A binder for this site on a PilZ domain-containing protein from Cyanophyceae had to cover nonpolar side chains while satisfying the charged and polar groups between them. Much of the surface lay in loops, where valine, proline and tyrosine sat close to an aspartate and exposed backbone, with strands and a helix alongside.

Target sequence: MYQDQHPEGKRARTRHLVPVGVSVSLTLPTKKSVFVNLRDVSVQGACILRQGNLDVQEDDTVFFEAHNYDAGSKVTLRSKVCWVRNTGFNTYVGLSFVNASLSQDALTRLVA

Starting antibody Fv: VH: QVQLVQSGAEVKKPGASVKVSCKASGYTFTSHAINWVRQAPRQGLEWMGMIISKNGDTRYAQKFKDRVTMTRDTSTSTVYMELSSLRSEDTAVYYCARRGFTKSGKSKEYWGQGTLVTVSS VL: DIVMTQTPLSLSVTPGQPASISCRSSESLQKIYGLALLYWYLHKPGQPPQLLIYLASKRESGVPDRFSGSGSGTDFTLKISRVEAEDVGVYYCMQKTNGSPTFGGGTKVEIK

In silico complex, binder last:
Amino acid sequence: MYQDQHPEGKRARTRHLVPVGVSVSLTLPTKKSVFVNLRDVSVQGACILRQGNLDVQEDDTVFFEAHNYDAGSKVTLRSKVCWVRNTGFNTYVGLSFVNASLSQDALTRLVA
Amino acid sequence: QVQLVQSGAEVKKPGASVKVSCKASGYTFTSHAINWVRQAPRQGLEWMGMIISKNGDTRYAQKFKDRVTMTRDTSTSTVYMELSSLRSEDTAVYYCARRGFTKSGKSKEYWGQGTLVTVSS
Amino acid sequence: DIVMTQTPLSLSVTPGQPASISCRSSESLQKIYGLALLYWYLHKPGQPPQLLIYLASKRESGVPDRFSGSGSGTDFTLKISRVEAEDVGVYYCMQKTNGSPTFGGGTKVEIK
């Protein structure tokens, strides 16, 4: 039972429409890695979501790793936490990639 | 020289199960997922599901979720699709497919040759 | 599941003339960084399906440039600038999201 049950404030209908087969994790400042859901990604950053709490705060450095197993592509990027939003059941995090960006080709391969 | 080679055609009676294999070669098996798609004469193309070769995680189309099981064997680089409780409308050609990009960065999709499964009384 | 509706159901085209196939989705496919998760396939008798266009407008390796894709949101089009005999078959659009990928019903293209 994988169904993401985000009770979804106003964005429930988007249902985090990321391609099937994409796996995303963050390595936190504590060095622990946790799986998260990718909500959006651009050349400069990403928005992720996790059920429950996620122990991060603005300005933390985390490592964003995404693997699209359908496309066979993988990226790992140092990221800065730009904002955190907790909605009770979920934590949303906005990330900015630091000292690098995804090329358009890499972004395409990540979501294709 | 990516290749996906499927097992041969099968004839089954209603109510039986079928297990189709798809052996992969020419790439790092655990770096990709394998999708299963079928072509039925009256229904066109249907996505059945996928399996992530590295860890065995699956996602199934709602239509098939109660009857399909996908597995893999990393030691032989082979995935399997089993469809149970077969009906005549399951008569179709079943394909495995791998999507992805070549080492040179070009998009390329590879398909098995197809396996005809015929369900008849 | 997202419903994909193709029109027309069939086309009969004089060789050398253009062809256009429409695909409409029941909800927007413009998800990750504005990229549309829409794909076009050709299925010729006796062969596996062949990907022609990914992410609405990008041509797969080895696909002739007479094939082009366009559209956004819920409305997408595949165009063949000059139909050749080898283009005969059934064309399918497909969407890919974190749900289940779904195909349109197909458009049969024939030479008259």
């Amino acid at each position: 039972m994988y169904q993401d049950q985000h009770p979804e404030g106003k964005r429930a209908r988007t249902r985090h429409l990321v391609p099937v087969g994409v796996s995303v994790s963050l390595t936190l400042p504590t060095k622990k890695s946790v799986f998260v859901n990718l909500r959006d990604v651009s050349v400069q950053g990403a928005c992720i979501l996790r059920q429950g709490n996620l122990d991060v705060q603005e300005d933390d450095t985390v490592f964003f790793e995404a693997h699209n197993y359908d496309a066979g592509s993988k990226v790992t990027l140092r990221s800065k936490v730009c904002w955190v939003r907790n909605t009770g059941f979920n934590t949303y995090v906005g990330l900015s990639f630091v000292n690098a960006s995804l090329s358009q080709d890499a972004l395409t391969r990540l979501v294709a | 020289q990516v290749q996906l080679v499927q097992s041969g055609a099968e004839v089954k009676k209603p109510g039986a199960s079928v297990k189709v294999s798809c052996k992969a070669s020419g790439y790092t098996f655990t770096s990709h997922a394998i999708n299963w798609v079928r072509q039925a004469p009256r229904q066109g193309l249907e996505w059945m599901g996928m399996i992530i070769s590295k860890n065995g995680d699956t996602r199934y189309a709602q239509k098939f979720k109660d009857r399909v099981t996908m597995t893999r064997d990393t030691s032989t680089s082979t995935v399997y699709m089993e469809l149970s409780s077969l009906r005549s409308e399951d008569t179709a050609v079943y394909y495995c497919a791998r999507r992805g990009f070549t080492k040179s960065g070009k998009s390329k999709e590879y398909w098995g040759q197809g396996t005809l499964v015929t369900v008849s009384s | 599941d997202i419903v994909m509706t193709q029109t027309p159901l069939s086309l009969s085209v004089t060789p050398g003339q253009p062809a256009s196939i429409s695909c409409r989705s029941s909800e927007s496919l413009q998800k990750i960084y504005g990229l549309a998760l829409l794909y076009w396939y050709l299925h010729k008798p006796g062969q596996p399906p062949q990907l022609l266009i990914y992410l609405a407008s990008k041509r797969e390796s080895g696909v002739p440039d007479r094939f082009s894709g366009s559209g956004s949101g819920t409305d997408f089009t595949l165009k063949i600038s000059r139909v050749e005999a080898e283009d005969v078959g059934v064309y399918y659009c497909m969407q890919k999201t974190n749900g289940s990928p779904t195909f349109g019903g197909g458009t049969k293209v024939e030479i008259k």

Residues are numbered sequentially along each chain, without an antibody numbering scheme. Nothing was measured in a laboratory: every structure and outcome came from computational prediction.

In the starting model, the heavy chain gathered around target Y69, D70 and A71. The light chain lay along target H16 to V20 and reached the stretch from L107 to the terminal A112. Each candidate was compared with its parent, the best design up to that point.

## Candidate 1: light-chain K31N

Light-chain K31N left predicted binding essentially unchanged, and the parent was kept. In CDR-L1, the shorter, neutral asparagine rested against target L17 just as lysine had, suggesting that this contact did not need a positive charge. Nearby, light-chain I32 lost contact with target V18 and V111, and light-chain Y33 lost its backbone hydrogen bond to target D40, at no evident net cost.

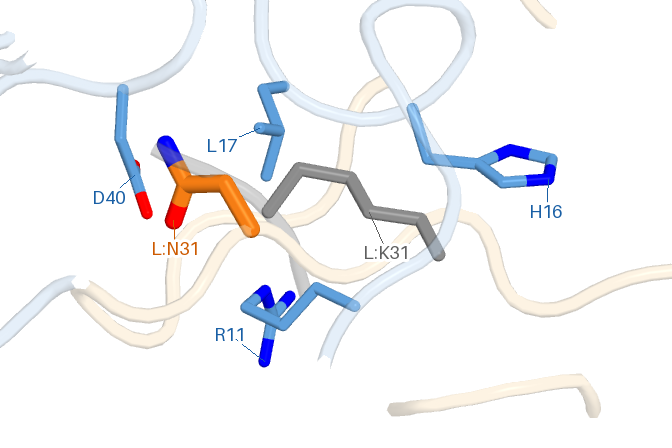
Light-chain K31N is shown with the old side chain in gray, the new one in orange, and target R11, H16, L17 and D40 in blue. Throughout, dashed lines are the polar contacts of just the one model drawn; a bond that most other predictions lack is treated as absent in the text.

## Candidate 2: heavy-chain I52Y + G100V, light-chain K58T

Heavy-chain I52Y + G100V with light-chain K58T was predicted to destabilize the complex severely and was discarded. In the parent, heavy-chain I52 lay against target Y69, heavy-chain G100 grazed target D70 and A71, and light-chain K58 met target T108. The candidate could not be placed reliably, so its contacts were unknown. Added bulk may have crowded the target loop, or valine may have restricted a CDR-H3 backbone that relied on glycine, but no single substitution could be blamed.

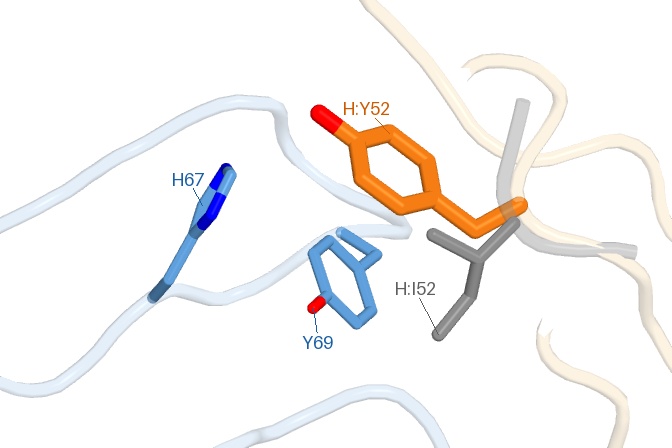
Heavy-chain I52Y is shown beside target H67 and Y69.

## Candidate 3: light-chain E27Q

With light-chain E27Q, the modelled interaction stayed about as strong, so the parent remained. This CDR-L1 glutamate had formed a salt bridge with target R15, whereas the similarly sized but neutral glutamine found no lasting partner. Light-chain I32 also left target V18, and light-chain N98 lost a hydrogen bond to the target H16 backbone. The salt bridge probably contributed little, as often happens when water competes for both charges.

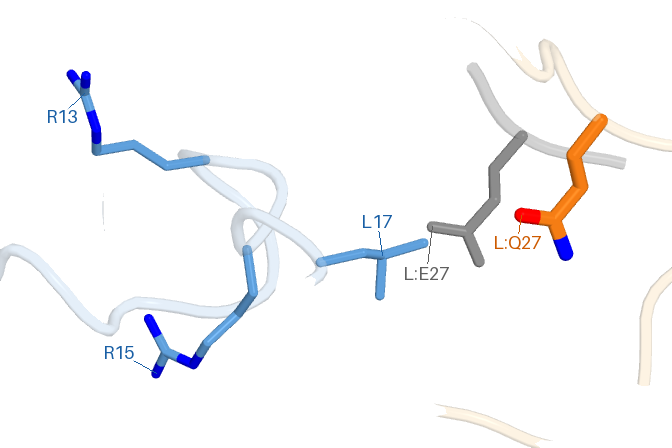
Light-chain E27Q is shown with target R13, R15 and L17.

## Candidate 4: heavy-chain H32Y

Heavy-chain H32Y was computed to be favorable, and this candidate became the parent. Histidine in CDR-H1 had touched target G72, while tyrosine covered both A71 and G72. Such small residues leave the backbone accessible, and a larger aromatic ring plausibly made better use of that surface. The gain came even though light-chain I32 lost contact with target V18.

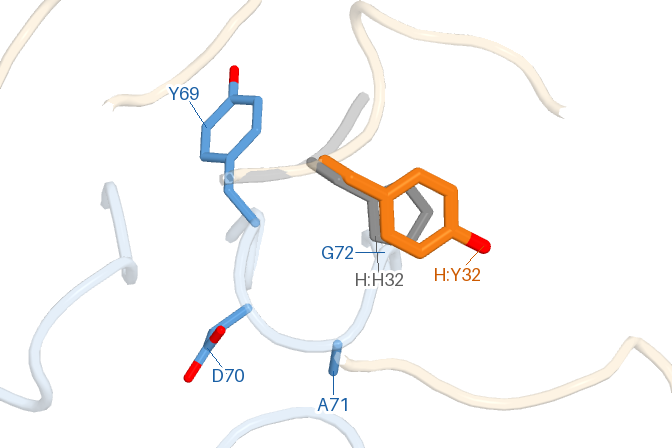
Heavy-chain H32Y is shown alongside target Y69, D70, A71 and G72.

## Candidate 5: heavy-chain F101V

Predicted binding was reduced by heavy-chain F101V, which was not kept. The CDR-H3 phenylalanine had spanned target A71, R109 and A112. Valine preserved the backbone hydrogen bond with A71 and the packing against A71 and R109, but no longer reached A112. A new hydrogen bond from heavy-chain R99 to the target A112 backbone apparently could not make up for the ring's lost nonpolar surface.

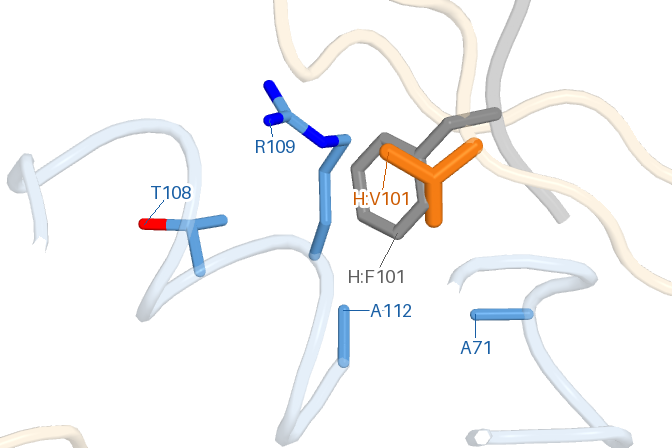
Heavy-chain F101V is shown among target A71, T108, R109 and A112.

## Candidate 6: light-chain I32W

Light-chain I32W was computed to be roughly neutral, leaving the parent in place. Isoleucine in CDR-L1 had contacted target V41 and V111. Tryptophan spread across target H16 to P19, L38 to D40, and V111. The broader footprint did not explain the flat result, a reminder that touching more residues need not mean fitting them better.

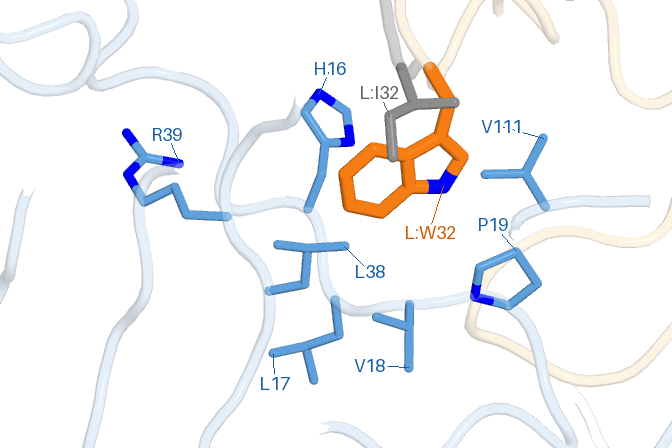
Light-chain I32W is shown with target H16 to P19, L38, R39 and V111.

## Candidate 7: heavy-chain I52F, light-chain I32Y + L37W

The modelled interaction got much weaker with heavy-chain I52F and light-chain I32Y + L37W, and the set was dropped. Beforehand, heavy-chain I52 had met target Y69, light-chain I32 had met target V41 and V111, and light-chain L37 had only brushed target L17 and V111. No trustworthy arrangement emerged afterward. Since light-chain position 32 had tolerated tryptophan, crowding at either of the other positions seemed more likely, although neither was tested alone.

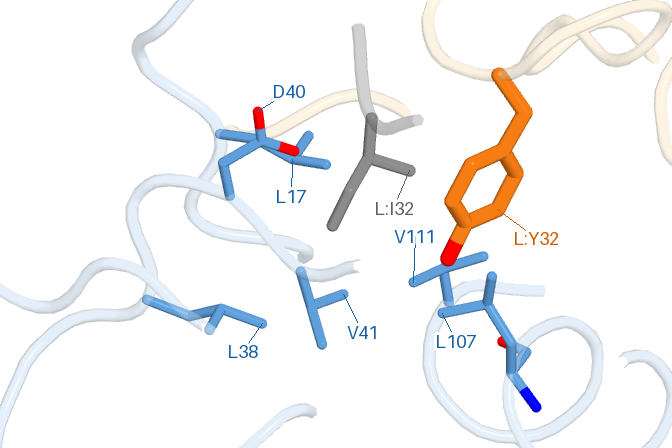
Light-chain I32Y is overlaid on the parent's pose, with target L17, L38, D40, V41, L107 and V111.

## Candidate 8: light-chain K31L

Light-chain K31L was predicted to boost binding and joined heavy-chain H32Y in the parent. Where lysine had leaned on target L17, leucine met V111 in the target helix. Light-chain L35 and L55 also gained contacts with target L107 and V111, respectively.

Elsewhere, light-chain K96 exchanged its packing against target V20 for a backbone hydrogen bond and lost its bond to target A112, while heavy-chain R59 left target V20. Because asparagine at light-chain position 31 had made no difference, the benefit probably came from leucine's nonpolar surface more than from removing the charge.

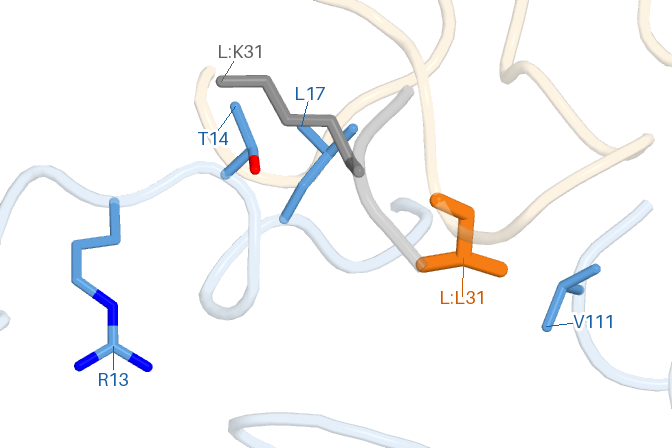
Light-chain K31L is shown with target R13, T14, L17 and V111.

## Candidate 9: light-chain Y33G

Predicted binding was about the same after light-chain Y33G, and the parent stood. By this stage the CDR-L1 tyrosine had no persistent target contact, and glycine made none either, which may be why the ring was dispensable. Light-chain I32 picked up target D40 as light-chain L35 lost target L107.

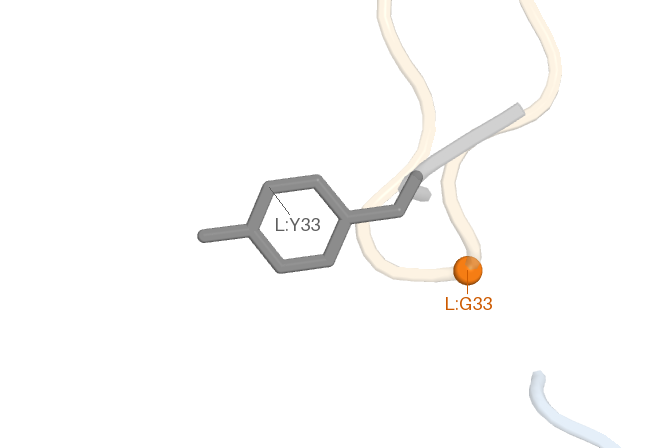
Light-chain Y33G is shown with the parent overlaid on the candidate's pose and no target residue near enough to draw.

## Candidate 10: heavy-chain A33Y, light-chain S28H + L55H

Combining heavy-chain A33Y with light-chain S28H + L55H was computed to be strongly unfavorable, so none was carried forward. Heavy-chain A33 had nestled against target Y69, their backbones hydrogen-bonded. Light-chain S28 had skimmed target L17, and light-chain L55 had covered target T108, V111 and A112. The new complex was too uncertain to inspect. Tyrosine might have obstructed the backbone pairing, or histidine might have suited the helix less well than leucine, but the effects could not be separated.

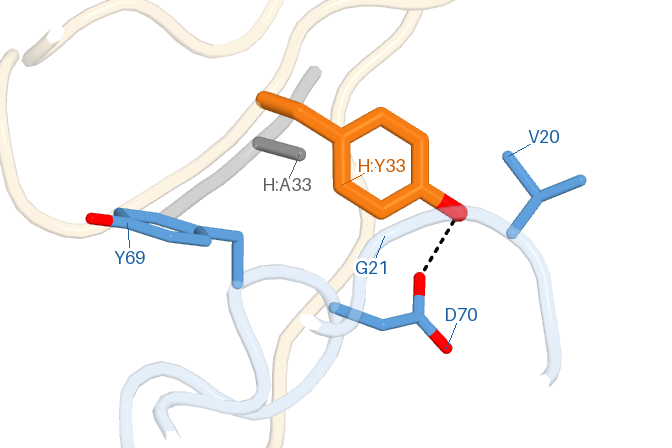
Heavy-chain A33Y is shown with target V20, G21, Y69 and D70.

## Candidate 11: light-chain L38V

Light-chain L38V had no clear effect on predicted binding, and the parent was retained. Neither leucine nor the smaller valine at this CDR-L1 position engaged the target consistently, which fit the neutral result. Light-chain L35 again lost target L107 without an apparent penalty.

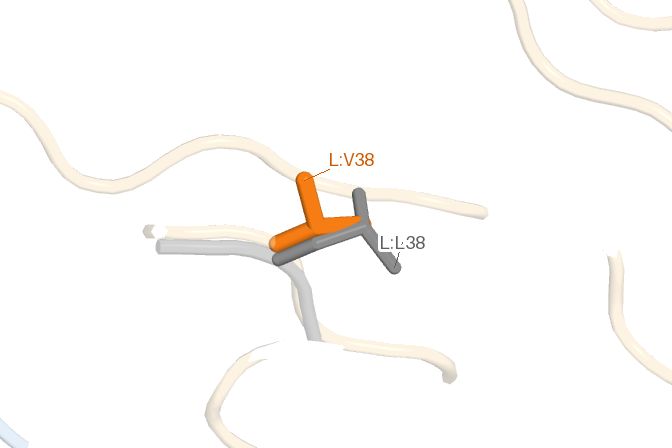
Light-chain L38V is shown with no target residue close enough to draw.

## Candidate 12: light-chain K96F

Light-chain K96F was predicted to diminish binding and was set aside. The CDR-L3 lysine had made a salt bridge with target D70 and a backbone hydrogen bond with target V20. Phenylalanine touched both residues but made neither bond, probably leaving the aspartate's charge less well compensated. The salt bridge between light-chain E27 and target R15 reappeared without offsetting the loss, suggesting that the two charge pairs differed in value.

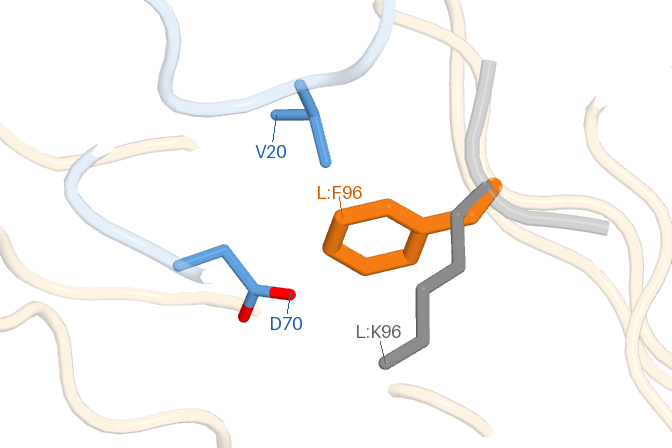
Light-chain K96F is shown beside target V20 and D70.

## Candidate 13: heavy-chain A33R

Heavy-chain A33R made the modelled interaction far weaker and was rejected. Alanine in CDR-H1 had combined close packing against target Y69 with a backbone hydrogen bond, whereas arginine gave no dependable bound structure. Here the substitution stood alone, so the loss belonged to this position. A long, charged side chain probably could not fit where a methyl group had, and lack of room could also account for the earlier candidate with tyrosine here.

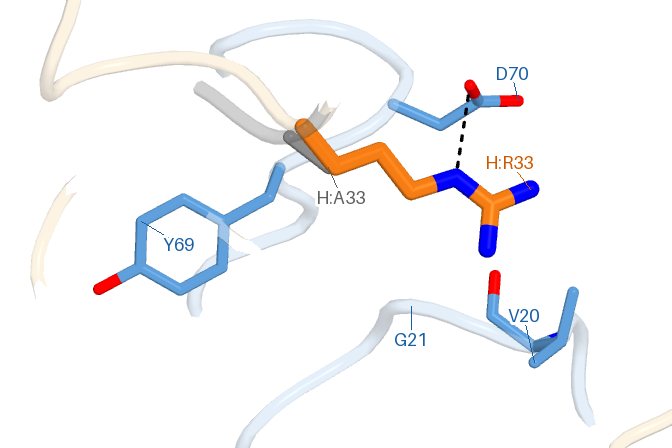
Heavy-chain A33R is shown with target V20, G21, Y69 and D70.

## Candidate 14: light-chain Y33G + L38V + E60A

Light-chain Y33G + L38V + E60A was predicted to stabilize the complex greatly, and all three substitutions were adopted. The binder shifted on the target. Where light-chain Y33 had lacked a stable contact, the glycine backbone hydrogen-bonded to target D40 and to the backbone of target V41. Light-chain positions 38 and 60 had no regular target partner before or after.

Heavy-chain W47 and R59 closed on target V20, and light-chain I32 reached target P19. In exchange, light-chain L31, L35 and L55 lost target V111, L107 and T108, respectively.

Glycine may have let CDR-L1 approach the target strand more closely, yet Y33G and L38V had each been neutral on this same parent. E60A, which removed a negative charge from CDR-L2, was never tried alone. The gain could therefore have come from E60A or from the substitutions acting together.

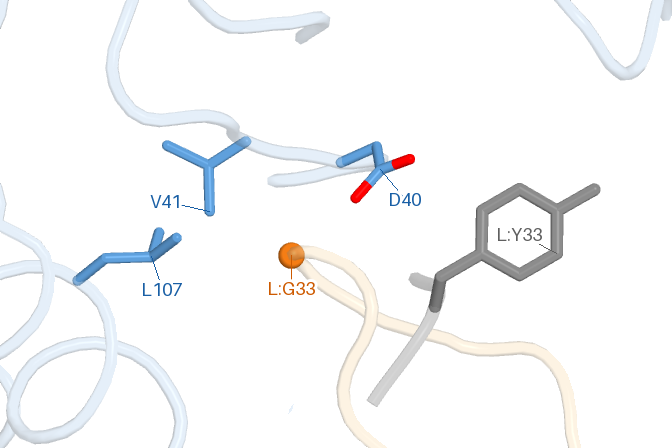
Light-chain Y33G is shown near target D40, V41 and L107, with the parent overlaid on the candidate's pose.

## The resulting design

Candidate 14 was the best overall, with predicted binding much improved over the start. It carried heavy-chain H32Y and light-chain K31L + Y33G + L38V + E60A.

Final sequence: VH: QVQLVQSGAEVKKPGASVKVSCKASGYTFTSYAINWVRQAPRQGLEWMGMIISKNGDTRYAQKFKDRVTMTRDTSTSTVYMELSSLRSEDTAVYYCARRGFTKSGKSKEYWGQGTLVTVSS VL: DIVMTQTPLSLSVTPGQPASISCRSSESLQLIGGLALVYWYLHKPGQPPQLLIYLASKRASGVPDRFSGSGSGTDFTLKISRVEAEDVGVYYCMQKTNGSPTFGGGTKVEIK

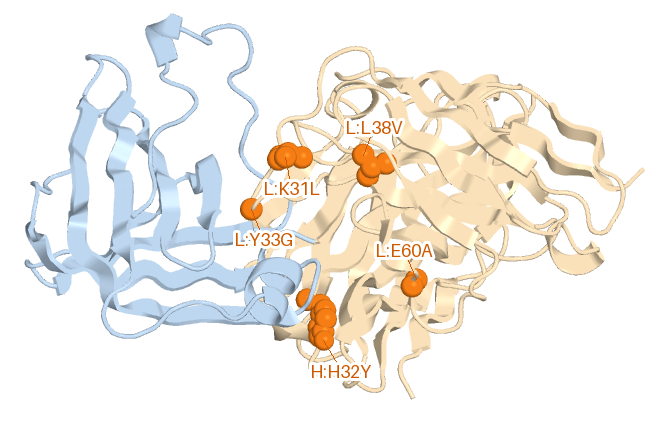
The whole final complex is shown with the target in pale blue, the binder in pale orange, and side chains that differ from the start as orange spheres.

The predictions favored a close fit around target Y69 to G72. That meant a small alanine at heavy-chain position 33, tyrosine at heavy-chain 32, and phenylalanine at heavy-chain 101 to reach across to the helix. Target D70 was best served by a positive partner at light-chain 96, supported in the final model by heavy-chain R99 and N35.

Around target V20, the favored design placed heavy-chain W47, M50 and R59 and light-chain P101, though none was varied. In CDR-L1, the predictions preferred nonpolar leucine at position 31, and glycine at 33 only in the company of light-chain L38V + E60A. The charge at light-chain 27 and extra bulk at light-chain 32 mattered little.

The predictions argued against a large residue at heavy-chain 33, shrinking heavy-chain F101 to valine, or replacing light-chain K96 with a nonpolar ring. Aromatic residues at heavy-chain 52 also warranted caution, although they were only tried alongside other substitutions.